Q: What is the target, and where does the binder sit?

A: It is an Imm33 domain-containing immunity protein from Pseudomonadota, possibly just one domain of it. The binder, a nanobody, sits against a patch of strands bordered by loops and helices. Every binding effect here is a prediction, drawn from structures that are themselves computed.

Q: These are the starting sequences, each numbered sequentially rather than by an antibody scheme.

Target: MLNPKIFSLPEEELPVKDVPQGYAIVSDQVAKEGMPIRFLYREEPDAAFPPDSGWRMFSGFEDDDYADNADNFHFYSLQRMANYQPAIAKLLHSPTGSVFEQDLHQPDFVAVSDWEIPQE

Nanobody: QVQLQESGGGSVQPGGSLTLSCAASGYISSSGFMGWFRQAPGKENEGVAAILIFNDETTYADSVKGRFTISRDNAKDTVYLRMNSLKPEDTAIYYCASVEIGGSPGKLTDYWGQGTQVTVSS

Computed backbone of the complex, before any changes:
């Protein structure tokens, strides 16, 4: 089901414009249940598919079993996600390997150095 | 596992039109893309168009915007690329591809067809 917070406007009418092209993998806790993004990281995109930006976005409440179920995740354009939550827009220009989290009670995202992007 | 079969390629004059089809067999995850890539002689493989499975949202390479349209028939698991106003630089082998989220959100799995030739020449 489409989340109206993400799909309220056609993409060309979205107000936040300075956003890289591509798609993120986004947890259903964010995209369907409407929770804020509180954790995101950028891994190498699959080289065969330029639409994959490498960004992965989470509410921060996904346990390991949830995160290991691919059906709990879908692709959304970076432009839509930045308009859903403008606070991430600047972060989306960050290089692969970047990891950011937002404290539950703080508005700012901070870079994370003590977490490693999963290798497959 | 999904298998992909392209069809609809051929030769056409500049300004002409072709429609490519990609028939998928096997399970297609709602968590992915299907799309078209092309490779011209001596050039890198490039993405042309993609469509998200769960909501049919589309994206296009700048070089084909306004000329090409990707669409999908959910009942037949078939993706189409309608190519209008074709130019000689569109000459390439066109590949259908399917990308899905694998066993974790950071793992992607891709499947490719055999390709179909499109030639645009006077």
């Amino acid at each position: 089901m489409l989340n109206p917070k993400i799909f309220s406007l056609p993409e060309e009418e979205l107000p936040v414009k300075d956003v890289p092209q591509g798609y993120a993998i986004v947890s259903d806790q964010v995209a369907k249940e409407g929770m804020p993004i509180r954790f995101l990281y950028r891994e190498e995109p699959d080289a065969a598919f330029p639409p994959d930006s490498g960004w992965r976005m989470f509410s921060g409440f996904e346990d390991d079993d949830y995160a290991d179920n691919a059906d709990n995740f879908h692709f959304y354009s970076l432009q839509r996600m930045a308009n859903y939550q403008p606070a991430i827009a600047k972060l989306l220009h960050s290089p692969t390997g970047s990891v950011f989290e937002q404290d539950l009670h703080q508005p700012d995202f901070v870079a994370v150095s003590d977490w490693e992007i999963p290798q497959e | 596992q999904v298998q992909l079969q392209e069809s609809g390629g051929g030769s056409v004059q500049p300004g002409g039109s072709l429609t490519l089809s990609c028939a998928a067999s096997g399970y297609i995850s709602s968590s992915g893309f299907m799309g078209w890539f092309r490779q011209a002689p001596g050039k890198e493989n490039e993405g042309v168009a993609a469509i998200l499975i769960f909501n049919d949202e589309t994206t296009y390479a700048d070089s084909v915007k306004g000329r090409f349209t990707i669409s999908r028939d959910n009942a037949k698991d078939t993706v189409y690329l309608r190519m209008n106003s074709l130019k000689p630089e569109d000459t390439a082998i066109y590949y259908c591809a399917s990308v899905e989220i694998g066993g974790s959100p950071g793992k992607l799995t891709d499947y490719w067809g055999q390709g179909t030739q499109v030639t645009v020449s006077s």

Each variant mutates the parent, meaning the best nanobody so far. What does F54Y+G103S+L108I do?

A: It scores below the parent, and the starting design stays. The variant has no reliable modelled pose, so its contacts are unknown. In the parent, CDR2's Phe54 rests against target His74 and Tyr76, while in CDR3 Gly103 grazes target Asp68 and Leu108 meets target Asp46, Asp52 and Phe75. No single mutation can be blamed.

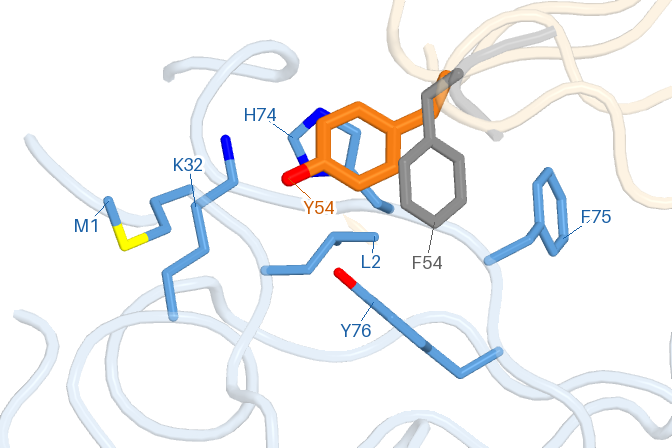
F54Y near target His74, Phe75 and Tyr76, with the old side chain gray, the new one orange and target residues blue. Dashes in these pictures mark polar contacts in a single prediction; the description keeps to bonds found in a majority of the models.

Q: What about G106L in CDR3?

A: It is predicted to strengthen binding and becomes the parent. Gly106 only brushes target Glu43 and Arg56, whereas leucine packs against target Phe58 and Phe73. Covering those rings with a nonpolar side chain probably explains the gain. Binder Lys107 also gains a salt bridge to target Glu43, though binder Phe33 loses contact with target Phe75.

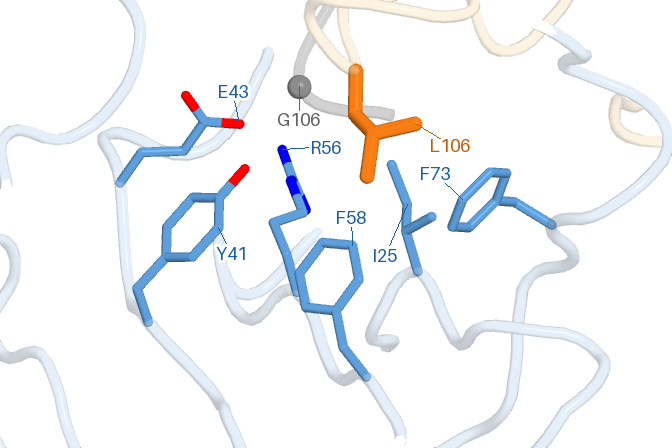
G106L with target Glu43, Arg56, Phe58 and Phe73.

Q: How does S31R+F54D fare?

A: It comes out behind in the prediction and is dropped. In CDR1, Arg31 keeps serine's hydrogen bond to the backbone of target Ala70 and adds a salt bridge to target Asp71. Asp54, however, loses phenylalanine's packing on target His74 and Tyr76. A short, charged side chain plausibly cannot replace a ring there, although the two effects are not separated.

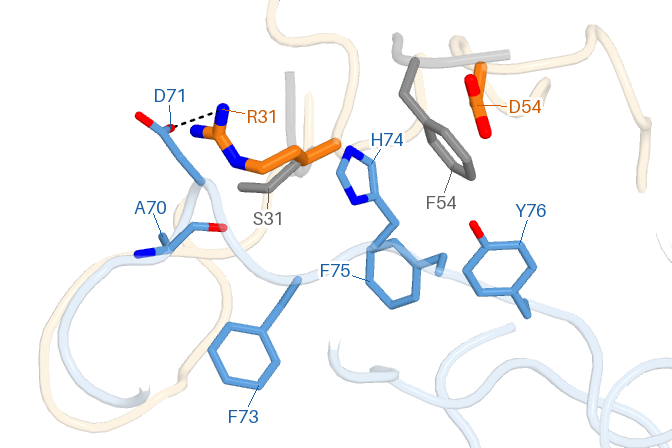
S31R+F54D with target Ala70, Asp71, His74 and Tyr76.

Q: And S30D+F54H?

A: This variant is predicted to bind more tightly, and both mutations carry forward. CDR1's Ser30 only skims target Asp71 and His74, while Asp30 hydrogen-bonds to that histidine. Binder His54 preserves the packing on target His74 and Tyr76 and adds a hydrogen bond to the target's Phe75 backbone. Histidine offers both a flat ring and polar nitrogens, which seems to suit this spot, but either mutation could supply the gain.

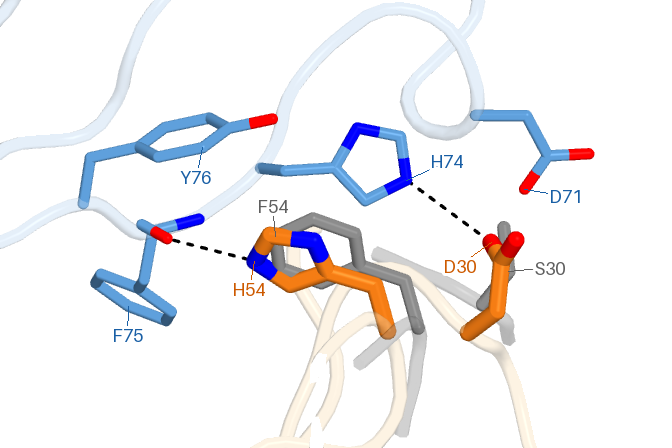
S30D+F54H with target Asp71, His74, Phe75 and Tyr76.

Q: What happens with L52I in CDR2?

A: It scores level with the parent, which stays. Both leucine and isoleucine lie against target Tyr23, Phe49 and Phe75. These aromatic residues appear to accept either shape of an equally large nonpolar side chain.

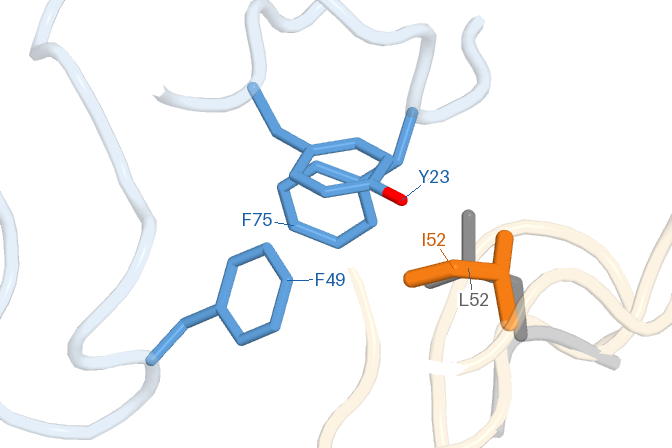
L52I with target Tyr23, Phe49 and Phe75.

Q: How about S31V+L52V?

A: It scores far below the parent and is discarded. The shorter Val52 reaches target Tyr23 but no longer Phe49 or Phe75. Val31 lacks serine's hydroxyl and loses its light contact with target Ala70 and Phe73 through Phe75. Binder Asp30's hydrogen bond to target His74 also disappears. Reduced packing and a disturbed CDR1 may both contribute.

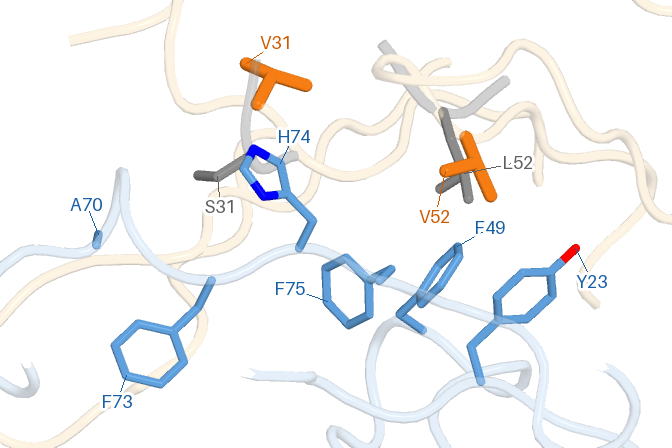
S31V+L52V with target Tyr23, Phe49, Ala70 and Phe75.

Q: What does S29K+D30G do in CDR1?

A: The pair is predicted to weaken binding, so neither is kept. Lys29, like serine, hardly reaches target Asp71 and forms no salt bridge. Gly30 gives up aspartate's hydrogen bond to target His74. That loss is a likely cause, though glycine's flexibility or the lysine could also matter.

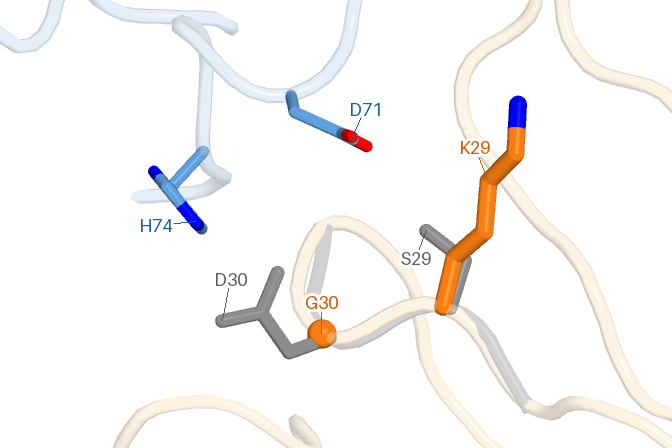
S29K+D30G with target Asp71 and His74.

Q: And F33W+L52I+P105S?

A: It comes out ahead in the prediction, and all three mutations enter the parent. In CDR1, Phe33 touches target Phe49, whereas the larger Trp33 spans target Tyr23, Pro50 and Phe75. Ile52 holds target Tyr23 and Phe75 but releases Phe49, which framework Phe37 picks up. In CDR3, Ser105 keeps proline's contact with target Glu120 and adds a hydrogen bond to its backbone. Binder Ser31 also gains hydrogen bonds to the target backbone at Ala70 and Phe73. Since L52I alone is neutral in the earlier parent, the other two mutations are likelier sources of the gain.

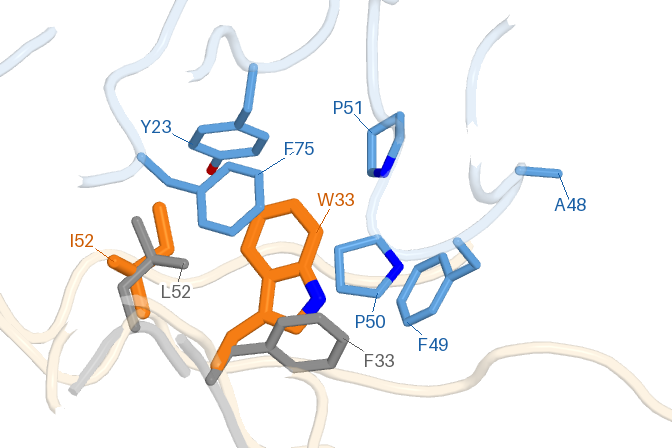
F33W and L52I with target Tyr23, Phe49, Pro50 and Phe75.

Q: How does D30S+S105T compare?

A: Predicted binding is essentially unchanged, and the parent stands. Ser30 now hydrogen-bonds to target His74 just as aspartate does, suggesting that a negative charge is unnecessary there. Thr105 trades the hydrogen bond and packing at target Glu120 for contact with target Pro118, so that bond looks replaceable.

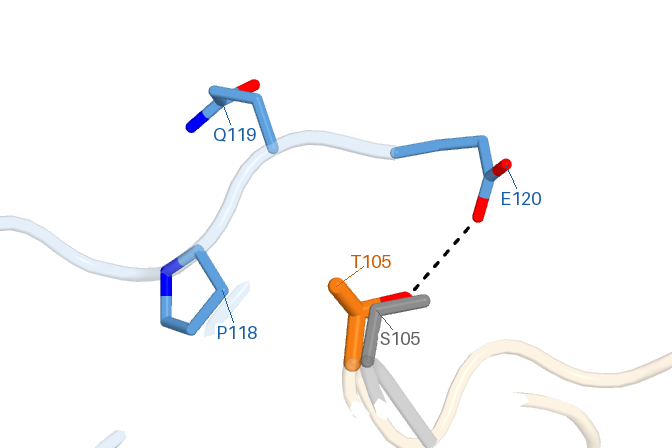
S105T with target Pro118, Gln119 and Glu120.

Q: What about S104N in CDR3?

A: It ties with the parent in the prediction and is not kept. Ser104 rests on target Asp68, while asparagine leaves it and just grazes target Glu120. The serine's contact probably contributes little.

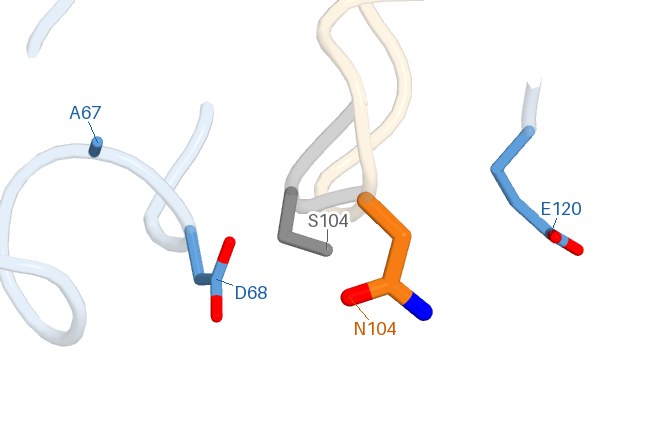
S104N with target Ala67, Asp68 and Glu120.

Q: What is the outcome of I52G+L108I?

A: This variant is predicted to bind much more weakly and is set aside. Gly52 has no side chain to cover target Tyr23 and Phe75. Ile108 keeps leucine's packing on target Asp46 and Phe75 and adds Phe49 and Asp52, but loses the backbone hydrogen bond to Asp46. Binder Ser31's hydrogen bonds go too. Stripping position 52 is a plausible cause, consistent with the valine variant, but L108I is also in an earlier losing variant and cannot be cleared.

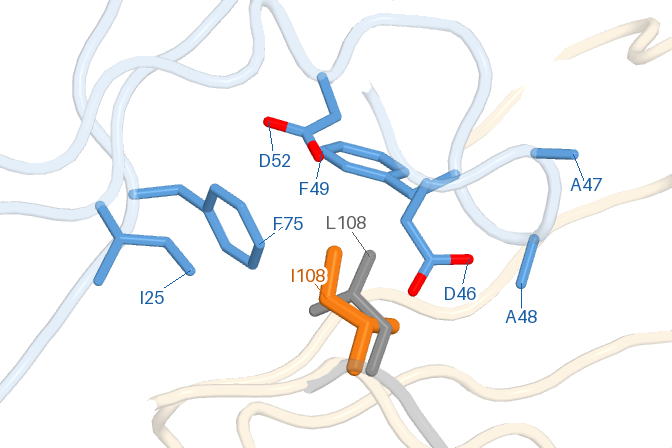
L108I with target Asp46, Phe49, Asp52 and Phe75.

Q: And S105T+L108G?

A: The prediction shows no real change, so the parent remains. Thr105 touches target Pro118 and Glu120 without serine's hydrogen bond. Gly108 loses leucine's packing on target Asp46 and Phe75, yet its backbone still hydrogen-bonds to Asp46. The leucine side chain appears dispensable.

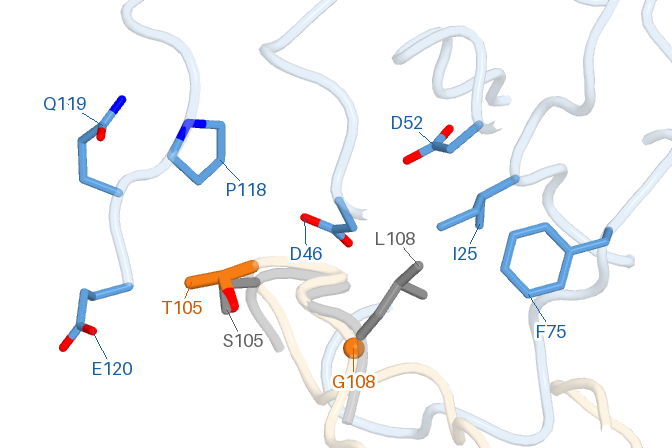
S105T+L108G with target Asp46, Phe75, Pro118 and Glu120.

Q: What does L108N do?

A: It scores about the same as the parent and is not adopted. Asparagine hydrogen-bonds to target Asp46 and gives up leucine's packing, including that on target Phe75. A polar side chain seems acceptable beside this acidic loop, without offering an advantage.

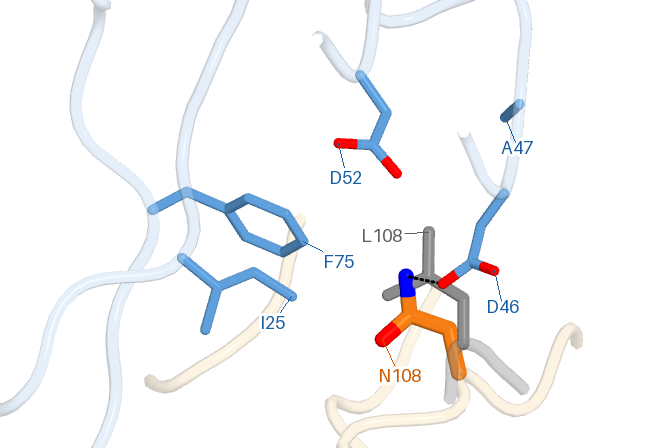
L108N with target Asp46, Asp52 and Phe75.

Q: How does G32I+G102P fare?

A: It falls far behind in the prediction and is dropped. In the parent, CDR1's Gly32 lightly touches target Phe75, and CDR3's Gly102 does the same at target Ala70. The variant yields no trustworthy pose, so contacts cannot explain the result. Isoleucine adds bulk and proline restricts the backbone, and either might disrupt a loop shape that glycine allows.

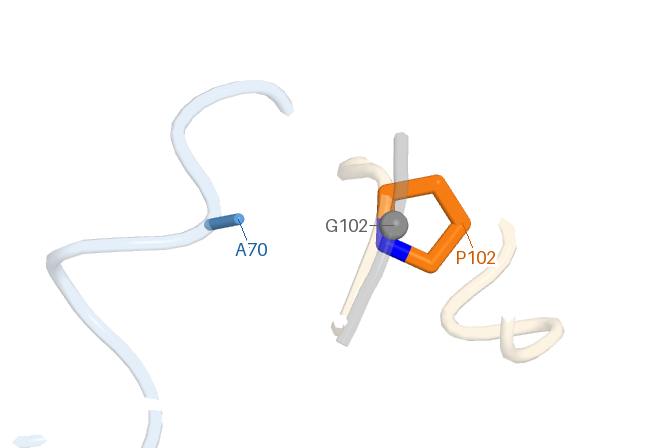
G102P with target Ala70.

Q: What about G103R+L108A?

A: Predicted binding holds steady, and the parent is retained. Gly103 skims target Asp68 and Ala70, whereas arginine packs on target Ile25 and Arg56 and hydrogen-bonds to the target's Ala67 backbone. Binder Ser104 gains hydrogen bonds to target Glu43 and the Pro118 backbone. Meanwhile, binder Leu106 loses target Ile25 and Phe58, and Ala108 keeps only a faint contact with target Asp46, without the hydrogen bond. The gains and losses may cancel.

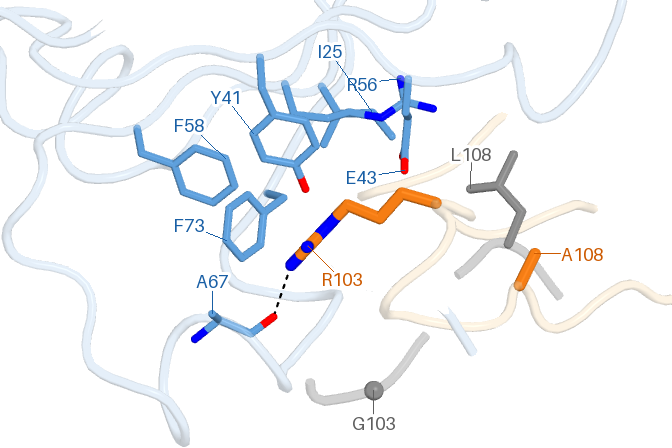
G103R+L108A, with the old binder laid onto the new pose, near target Ile25, Arg56, Phe58 and Ala67.

Q: And G103A?

A: It scores on a par with the parent, which stays. Alanine, like glycine, makes only glancing contact with target Asp68 and Ala70. The methyl group apparently fits but finds little to cover.

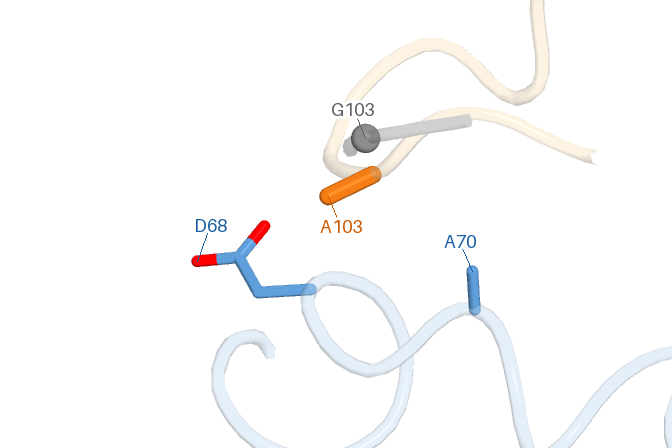
G103A with target Asp68 and Ala70.

Q: Which design is best overall?

A: The one carrying S30D+F33W+L52I+F54H+P105S+G106L. It scores far above the starting nanobody, with moderate confidence in its modelled interface.

Final nanobody: QVQLQESGGGSVQPGGSLTLSCAASGYISDSGWMGWFRQAPGKENEGVAAIIIHNDETTYADSVKGRFTISRDNAKDTVYLRMNSLKPEDTAIYYCASVEIGGSSLKLTDYWGQGTQVTVSS

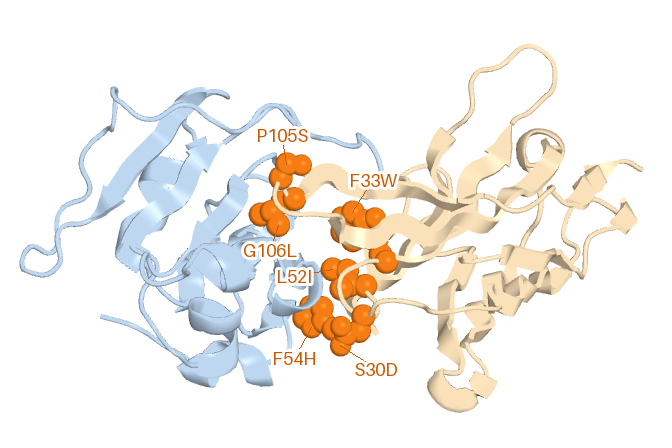
The whole final complex, with the target pale blue, the binder pale orange and side chains that differ from the start as orange spheres.

Q: What does this target want from a binder?

A: The predictions favor nonpolar cover for its aromatic residues. Binder Leu106, the only gain traced to a single mutation, covers target Ile25, Phe58 and Phe73, alongside the unvaried Ile101. Tryptophan at binder position 33 and leucine or isoleucine at 52 cover target Tyr23 and Phe75.

Around that core, they favor a ring that can hydrogen-bond, histidine, at binder position 54, against target His74 and Tyr76. Aspartate or serine at binder position 30 can hydrogen-bond to target His74, and serine at 31 to the nearby target backbone. Binder positions 103, 104, 105 and 108 accept several side chains with little predicted change.

The changes to avoid all come from combined mutations, so each is tentative: shrinking binder position 52, placing aspartate at 54, removing the polar side chain at 30 or 31, and putting bulky or rigid residues in place of Gly32 and Gly102.